A histidine sits in a loop of diphthine methyl ester synthase, at the site approached here by an antibody Fv, with hydrophobic side chains beside it and a glutamate-rich loop farther along. Every structure and every effect on binding described here is computed, not measured.

Target: MSDMDYLYNFGETVSIVFWTETWKPESFYEKIKRNRQTGVHTLCLLDIKVKEQSLENLMRGKKIFEPPRFMSVSEAAEQLLEIIKKQRDEGEELALTEETLCVGLARVGANDQKIAVATLQQMAKEDLGGPLHSLIITGHMHPMEIEMLKMFAVDNSSFNKLRTLDGSTYYS

Starting Fv: VH: QITLKESGPTLVKPTQTLTLTCTFSGFKSKLKDMSASWIRQPPGKALEWLALIQFNKNKNNNPSLKSRLTVTKDTSKNQVVLTMTNMDPVDTATYYCARQEIVIPFGYWGQGTLVTVSS VL: DIQMTQSPSSLSTSVGDRVTITCRASQGIVFYLAWYQQKPGKAPKLLIYEASVLFSGVASRFSGSGSGTDFTFTISSLQPEDVATYFCQQNLNNRFTFGQGTKLEIK

Numbering runs sequentially along each chain and follows no antibody scheme. In the starting model, our first baseline, the light chain faces that target histidine, His140, while the heavy chain covers the target's Glu92 to Thr97 loop and the helix carrying Gln37.

Round 1 is heavy-chain V103F + light-chain Y32S + N91L, and predicted binding is far lower. In the baseline, Val103 of CDR-H3 rests on target Leu96 and Thr97. Tyr32 of CDR-L1 lies against target His140 and hydrogen-bonds to the Met141 backbone, while Asn91 grazes His140. The variant has no reliable bound structure, so crowding by phenylalanine and loss of the tyrosine ring are only possible causes.

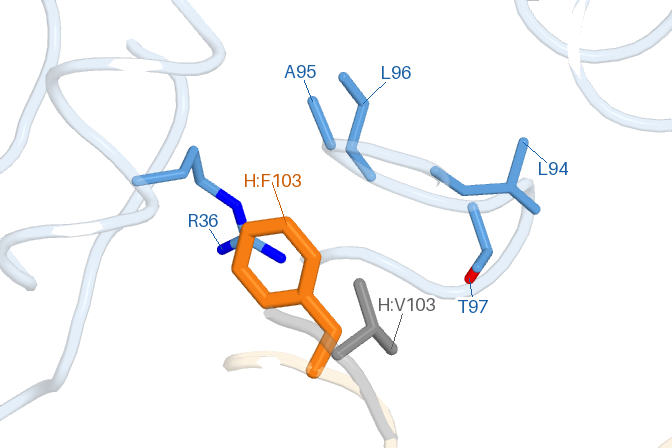
Heavy-chain V103F is overlaid on the baseline pose, with the old side chain gray, the new one orange, and target residues including Leu96 and Thr97 blue. Each close-up shows one of several predicted models, with close polar atoms joined by dashes; the discussion ignores those that don't recur across predictions.

Round 2 is light-chain Y32L + L92V, and predicted affinity is severely compromised. Leucine cannot make Tyr32's side-chain hydrogen bond, whereas Leu92 in CDR-L3 has only a glancing contact with target His140 to lose. That points toward position 32, though the variant cannot be placed well enough to check.

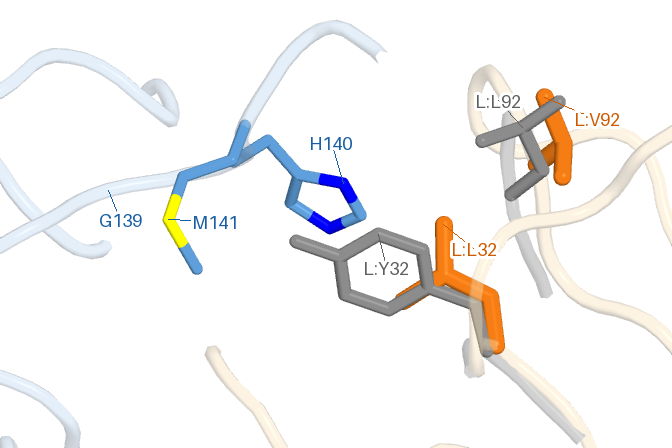
Light-chain Y32L + L92V is overlaid on the baseline pose near target Gly139, His140 and Met141.

In round 3, heavy-chain I102A + light-chain V30L + Y32M is expected to make the Fv a much looser partner. Ile102 of CDR-H3 nestles among target Lys33, Arg36, Gln37, Glu93 and Ala95, with a backbone hydrogen bond to Glu93. Alanine would leave much of that space empty. The light-chain changes also disturb Val30, on target Pro143 and Ile146, and remove the Tyr32 ring. No dependable pose emerges.

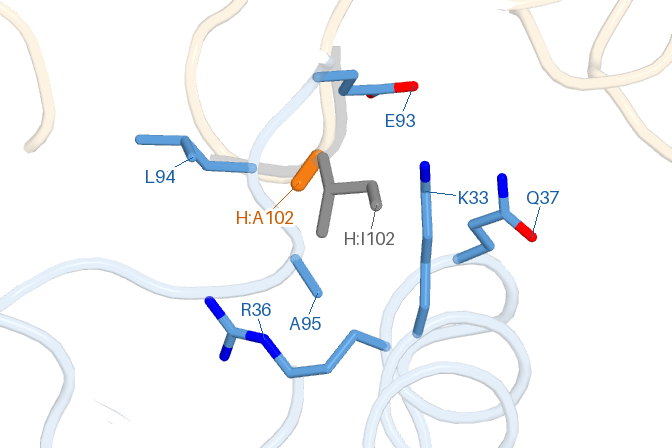
Heavy-chain I102A is overlaid on the baseline pose among target Lys33, Arg36, Gln37, Glu93 and Ala95.

For round 4, heavy-chain D33N + light-chain V30T, computed binding is much lower. Asp33 of CDR-H1 bonds to target Gln37 through the backbone, which asparagine could also do, although the charge goes. Threonine matches Val30 in size but brings a hydroxyl to nonpolar target Pro143 and Ile146. That mismatch is a plausible cause, but the variant's placement is uncertain.

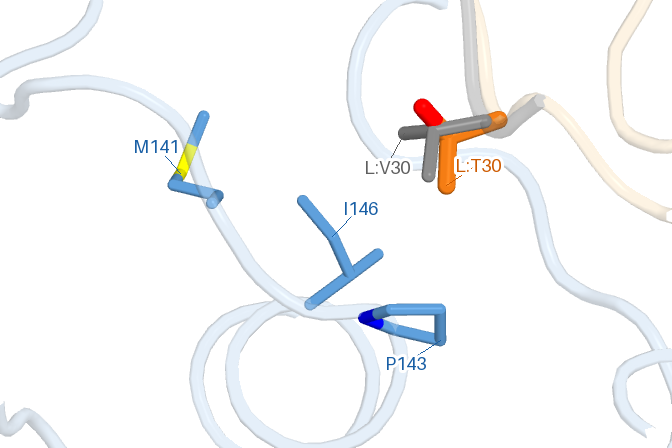
Light-chain V30T is overlaid on the baseline pose beside target Met141, Pro143 and Ile146.

Round 5 combines heavy-chain R99M + light-chain F31R + L92G, and modelled affinity is badly compromised. Methionine cannot keep Arg99's salt bridge to target Glu93. Phe31 of CDR-L1 sits on target Leu101, Met141 and Ile146, a greasy patch presumably ill suited to arginine, and glycine may loosen CDR-L3. The new contacts cannot be read reliably.

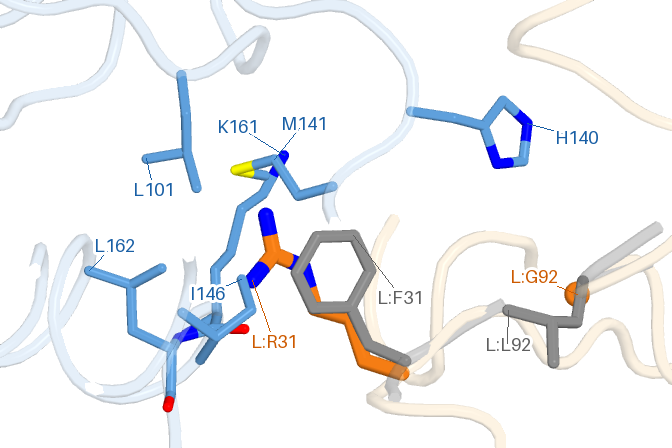
Light-chain F31R + L92G is overlaid on the baseline pose near target Leu101, His140, Met141 and Ile146.

If round 6's light-chain V30W + F31Y + Y32R + V53L is built in, the target is predicted to find the Fv a far looser partner. Three consecutive CDR-L1 residues facing the target's His140 to Ile146 stretch become bulkier, more polar or charged. Val53 in CDR-L2 only skims target Glu99 and Lys161, so CDR-L1 seems the likelier problem, though no credible complex forms.

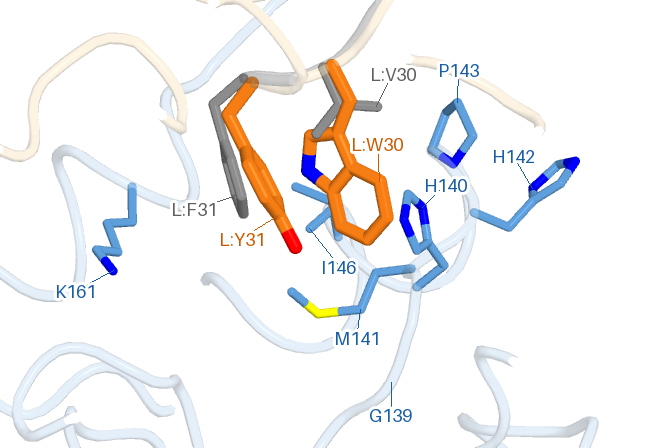
Light-chain V30W + F31Y is overlaid on the baseline pose near target His140, Met141, Pro143 and Ile146.

For round 7, heavy-chain V103D + light-chain N91L, predicted binding is far lower. The pose is unresolved, but aspartate would put a charge where valine covers target Leu96 and Thr97. Together with round 1, this suggests a preference for a small hydrophobic residue at 103. Both rounds include N91L, however, which could equally be responsible.

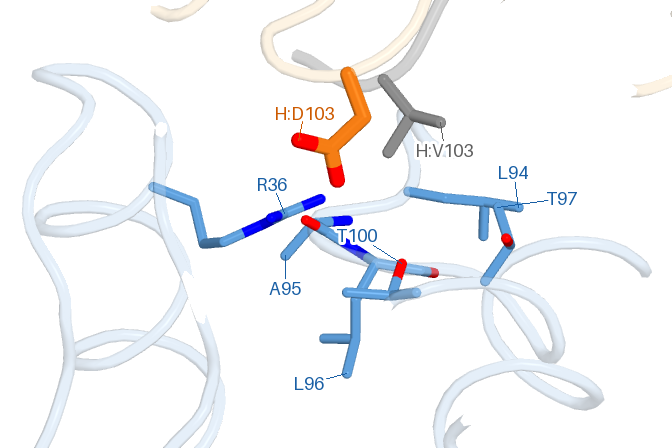
Heavy-chain V103D is overlaid on the baseline pose beside target Leu94, Ala95, Leu96 and Thr97.

Round 8 is heavy-chain I104Y + light-chain V53S, and predicted affinity is improved. Ile104 in CDR-H3 has no consistent contact, while tyrosine just reaches target Leu94 and Thr97. Ser53 turns valine's faint contact with target Glu99 and Lys161 into hydrogen bonds to both. A small hydroxyl plausibly suits those charged neighbours, though either change may contribute. Both enter the baseline.

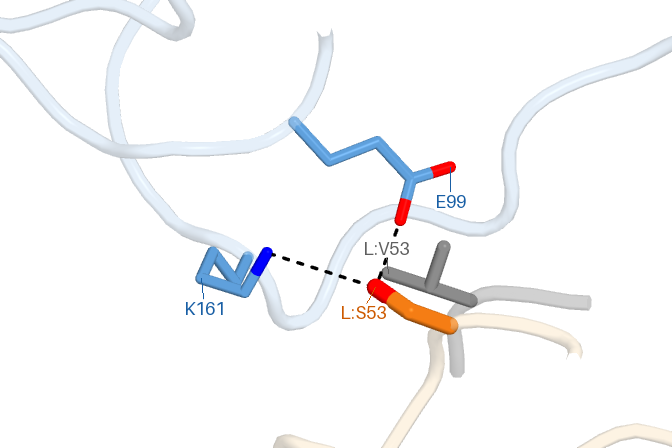
Light-chain V53S is shown with target Glu99 and Lys161.

In round 9, heavy-chain F55Y + light-chain S53T + L92Y is expected to make the Fv a tighter partner. Tyr92 keeps the backbone hydrogen bond to target His140 that Leu92 makes in the current baseline, lays its ring against His140 and Pro143, and hydrogen-bonds to His142. Heavy-chain Val103 also picks up target Leu94. Thr53 loses serine's hydrogen bonds, and Tyr55 in CDR-H2 covers target Gln37 and Thr38 as phenylalanine does. The contacts suggest Tyr92 as the main contributor without isolating it. All three changes carry forward.

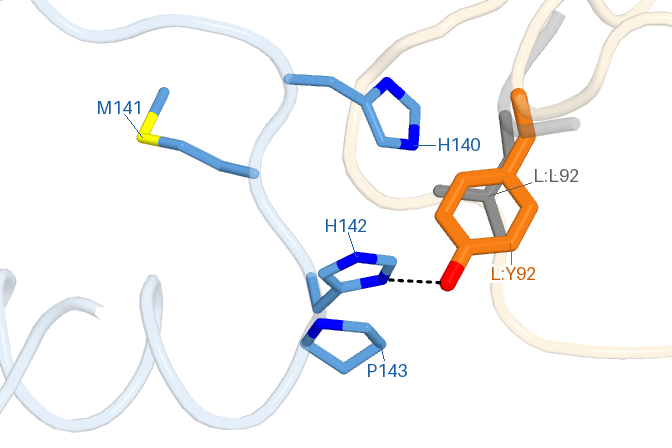
Light-chain L92Y is shown with target His140, Met141, His142 and Pro143.

For round 10, light-chain Y32E + Y92G, computed binding is much lower. Both tyrosines lean on target His140 in the baseline, and neither glutamate nor glycine offers a comparable flat surface. Losing both rings probably explains why the variant finds no convincing pose.

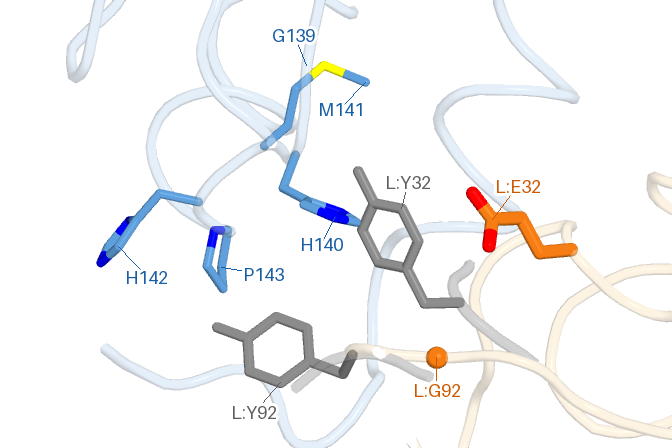
Light-chain Y32E + Y92G is shown with target Gly139 through Pro143.

Round 11 is light-chain F31M + E50R + T53S, and modelled affinity is heavily compromised. Glu50 of CDR-L2 forms a salt bridge with target Lys161, so arginine would turn attraction into repulsion. Methionine replaces the rigid Phe31 ring against target Leu101, Met141 and Lys161. There is no trustworthy pose, but Ser53, already seen in an earlier baseline, is the least likely cause.

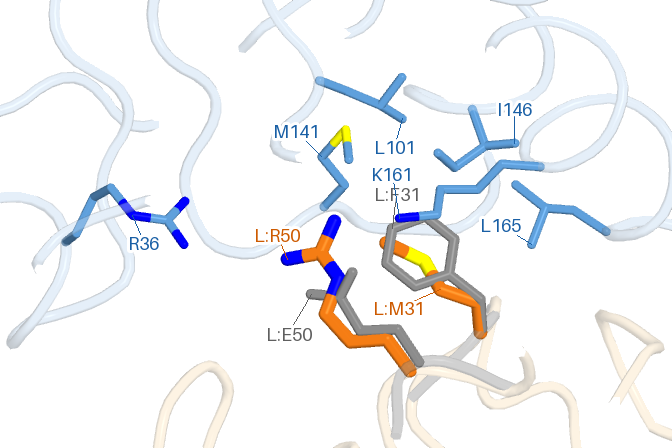
Light-chain F31M + E50R is overlaid on the baseline pose near target Leu101, Met141, Ile146 and Lys161.

With round 12's heavy-chain Y55F + E101H + light-chain Y32V + E50D, the Fv is predicted to be a far looser partner. Glu101 in CDR-H3 lies close to target Glu93, so histidine might ease a repulsion, but any benefit is hidden. Valine lacks Tyr32's ring and hydroxyl, and the shorter Asp50 may not reach target Lys161. The variant cannot be positioned with confidence.

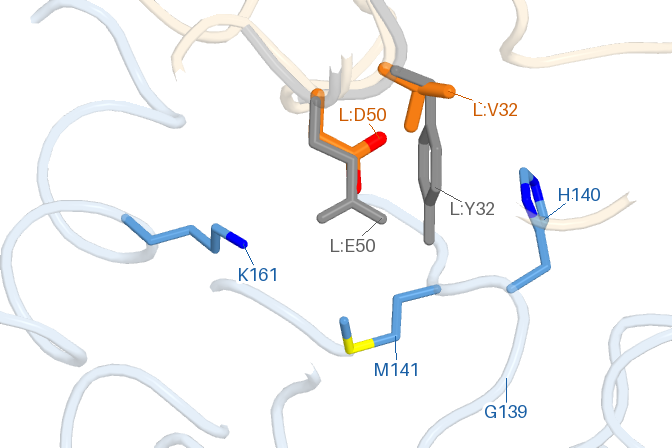
Light-chain Y32V + E50D is overlaid on the baseline pose near target Gly139, His140, Met141 and Lys161.

For round 13, heavy-chain Y55F + K57D + Q100K + light-chain T53S, predicted binding is higher. Phe55 stays on target Gln37 and Thr38, position 57 has no lasting contact either way, and Lys100, like glutamine, only brushes target Glu93. Ser53 now grazes target Glu99. Elsewhere, heavy-chain Glu101 settles against target Glu93 and light-chain Tyr49 gains a hydrogen bond to target Thr97. A positive charge near the acidic loop may help, but the changed residues' contacts do not explain the gain. This variant becomes the baseline.

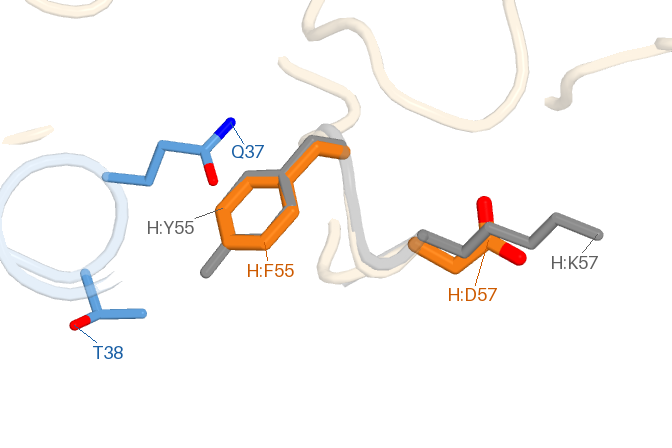
Heavy-chain Y55F + K57D is shown with target Gln37 and Thr38.

Round 14 is light-chain V30I + Y92F, and computed affinity is essentially unaltered. Ile30 keeps target Pro143 and Ile146 and adds His142, Leu165 and Tyr170. Phe92 retains the backbone bond to target His140, but its ring trades His140 and Pro143 for Ser172. Heavy-chain Asp33 regains its backbone bond to target Gln37, while heavy-chain Glu101 loses its packing. Gains and losses may cancel, and the baseline stays.

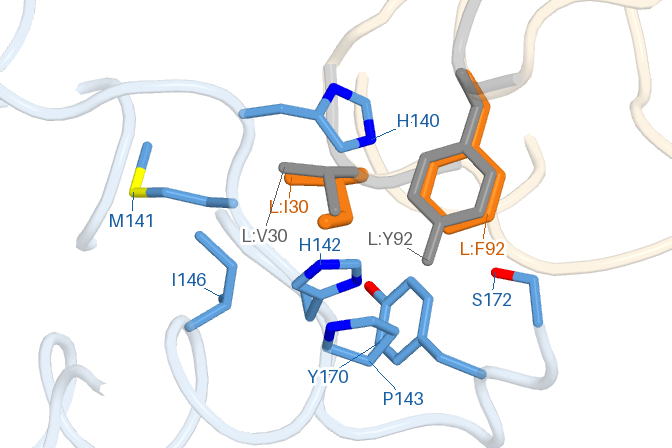
Light-chain V30I + Y92F is shown with target His140, His142, Pro143, Ile146, Tyr170 and Ser172.

In round 15, heavy-chain K28S + R99N is expected to give the target a much looser partner. Lys28 of CDR-H1 lies along target Glu92 and forms a salt bridge with it, while Arg99 by now only skims target Glu93. No firm pose results, plausibly because both changes remove positive charge facing the acidic loop.

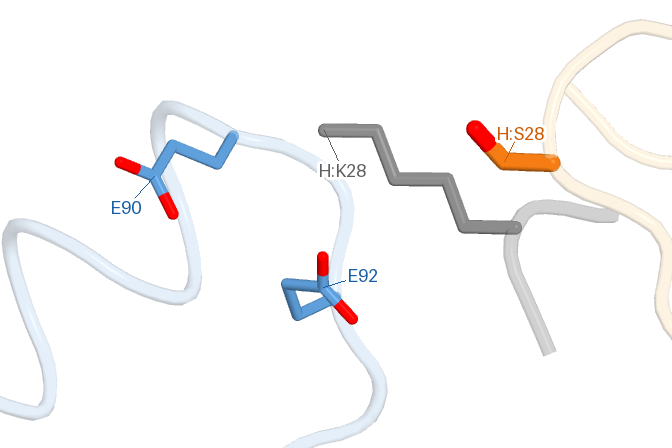
Heavy-chain K28S is overlaid on the baseline pose beside target Glu90 and Glu92.

For round 16, light-chain V30L + Y32L, predicted binding is lower. Leu30 holds target Pro143 and Ile146 and adds Tyr170. Leu32, however, hardly reaches target His140 and loses tyrosine's hydrogen bonds to the Gly139 and Met141 backbone. The bonds from light-chain Tyr49 to target Thr97 and from light-chain Tyr92 to target His140 also go, although heavy-chain Asp33 regains its bond to target Gln37. Tyr32 may therefore help seat the surrounding light chain. Neither change is kept.

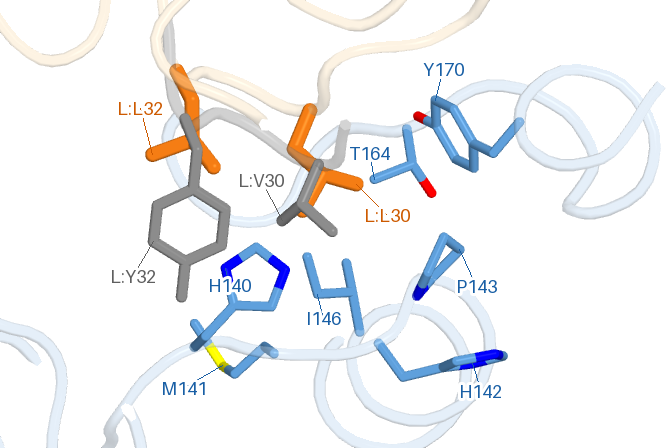
Light-chain V30L + Y32L is shown with target His140, Met141, Pro143, Ile146 and Tyr170.

The best design is the round 13 variant, which has a confidently modelled interface and is predicted to bind far better than the start. Its net changes are heavy-chain K57D + Q100K + I104Y + light-chain V53S + L92Y.

Final Fv: VH: QITLKESGPTLVKPTQTLTLTCTFSGFKSKLKDMSASWIRQPPGKALEWLALIQFNDNKNNNPSLKSRLTVTKDTSKNQVVLTMTNMDPVDTATYYCARKEIVYPFGYWGQGTLVTVSS VL: DIQMTQSPSSLSTSVGDRVTITCRASQGIVFYLAWYQQKPGKAPKLLIYEASSLFSGVASRFSGSGSGTDFTFTISSLQPEDVATYFCQQNYNNRFTFGQGTKLEIK

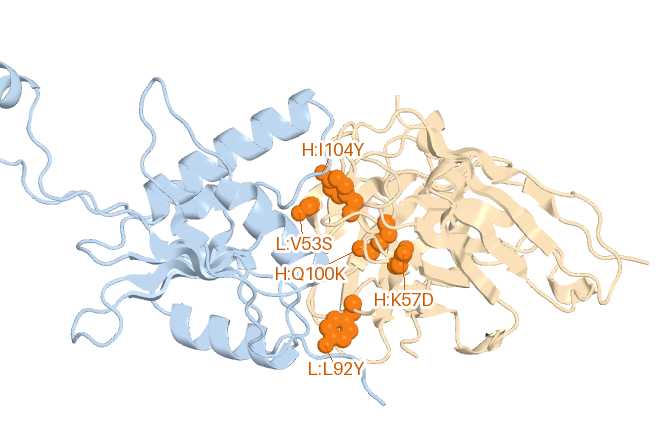
The final complex shows the target in pale blue and the Fv in pale orange, with side chains that differ from the start as orange spheres.

Every round bundles changes, so preferences at single positions remain inferences. On the light chain, the predictions favor aromatic rings around target His140: Tyr32, which also bonds to the loop's backbone, and Tyr92, where phenylalanine is tolerated alongside Ile30. They favor valine or isoleucine at 30 and phenylalanine at 31 over the hydrophobic patch, with Glu50 and a small polar residue at 53 near target Lys161 and Glu99.

On the heavy chain, they favor branched hydrophobic Ile102 and Val103 against the target's helix and loop, an aromatic residue at 55 over target Gln37 and Thr38, and positive charge at 28, 99 and perhaps 100 facing target Glu92 and Glu93. They argue against replacing light-chain Tyr32, shrinking heavy-chain Ile102, putting polar or charged groups on the hydrophobic contacts, and removing or reversing the charges that complement the target.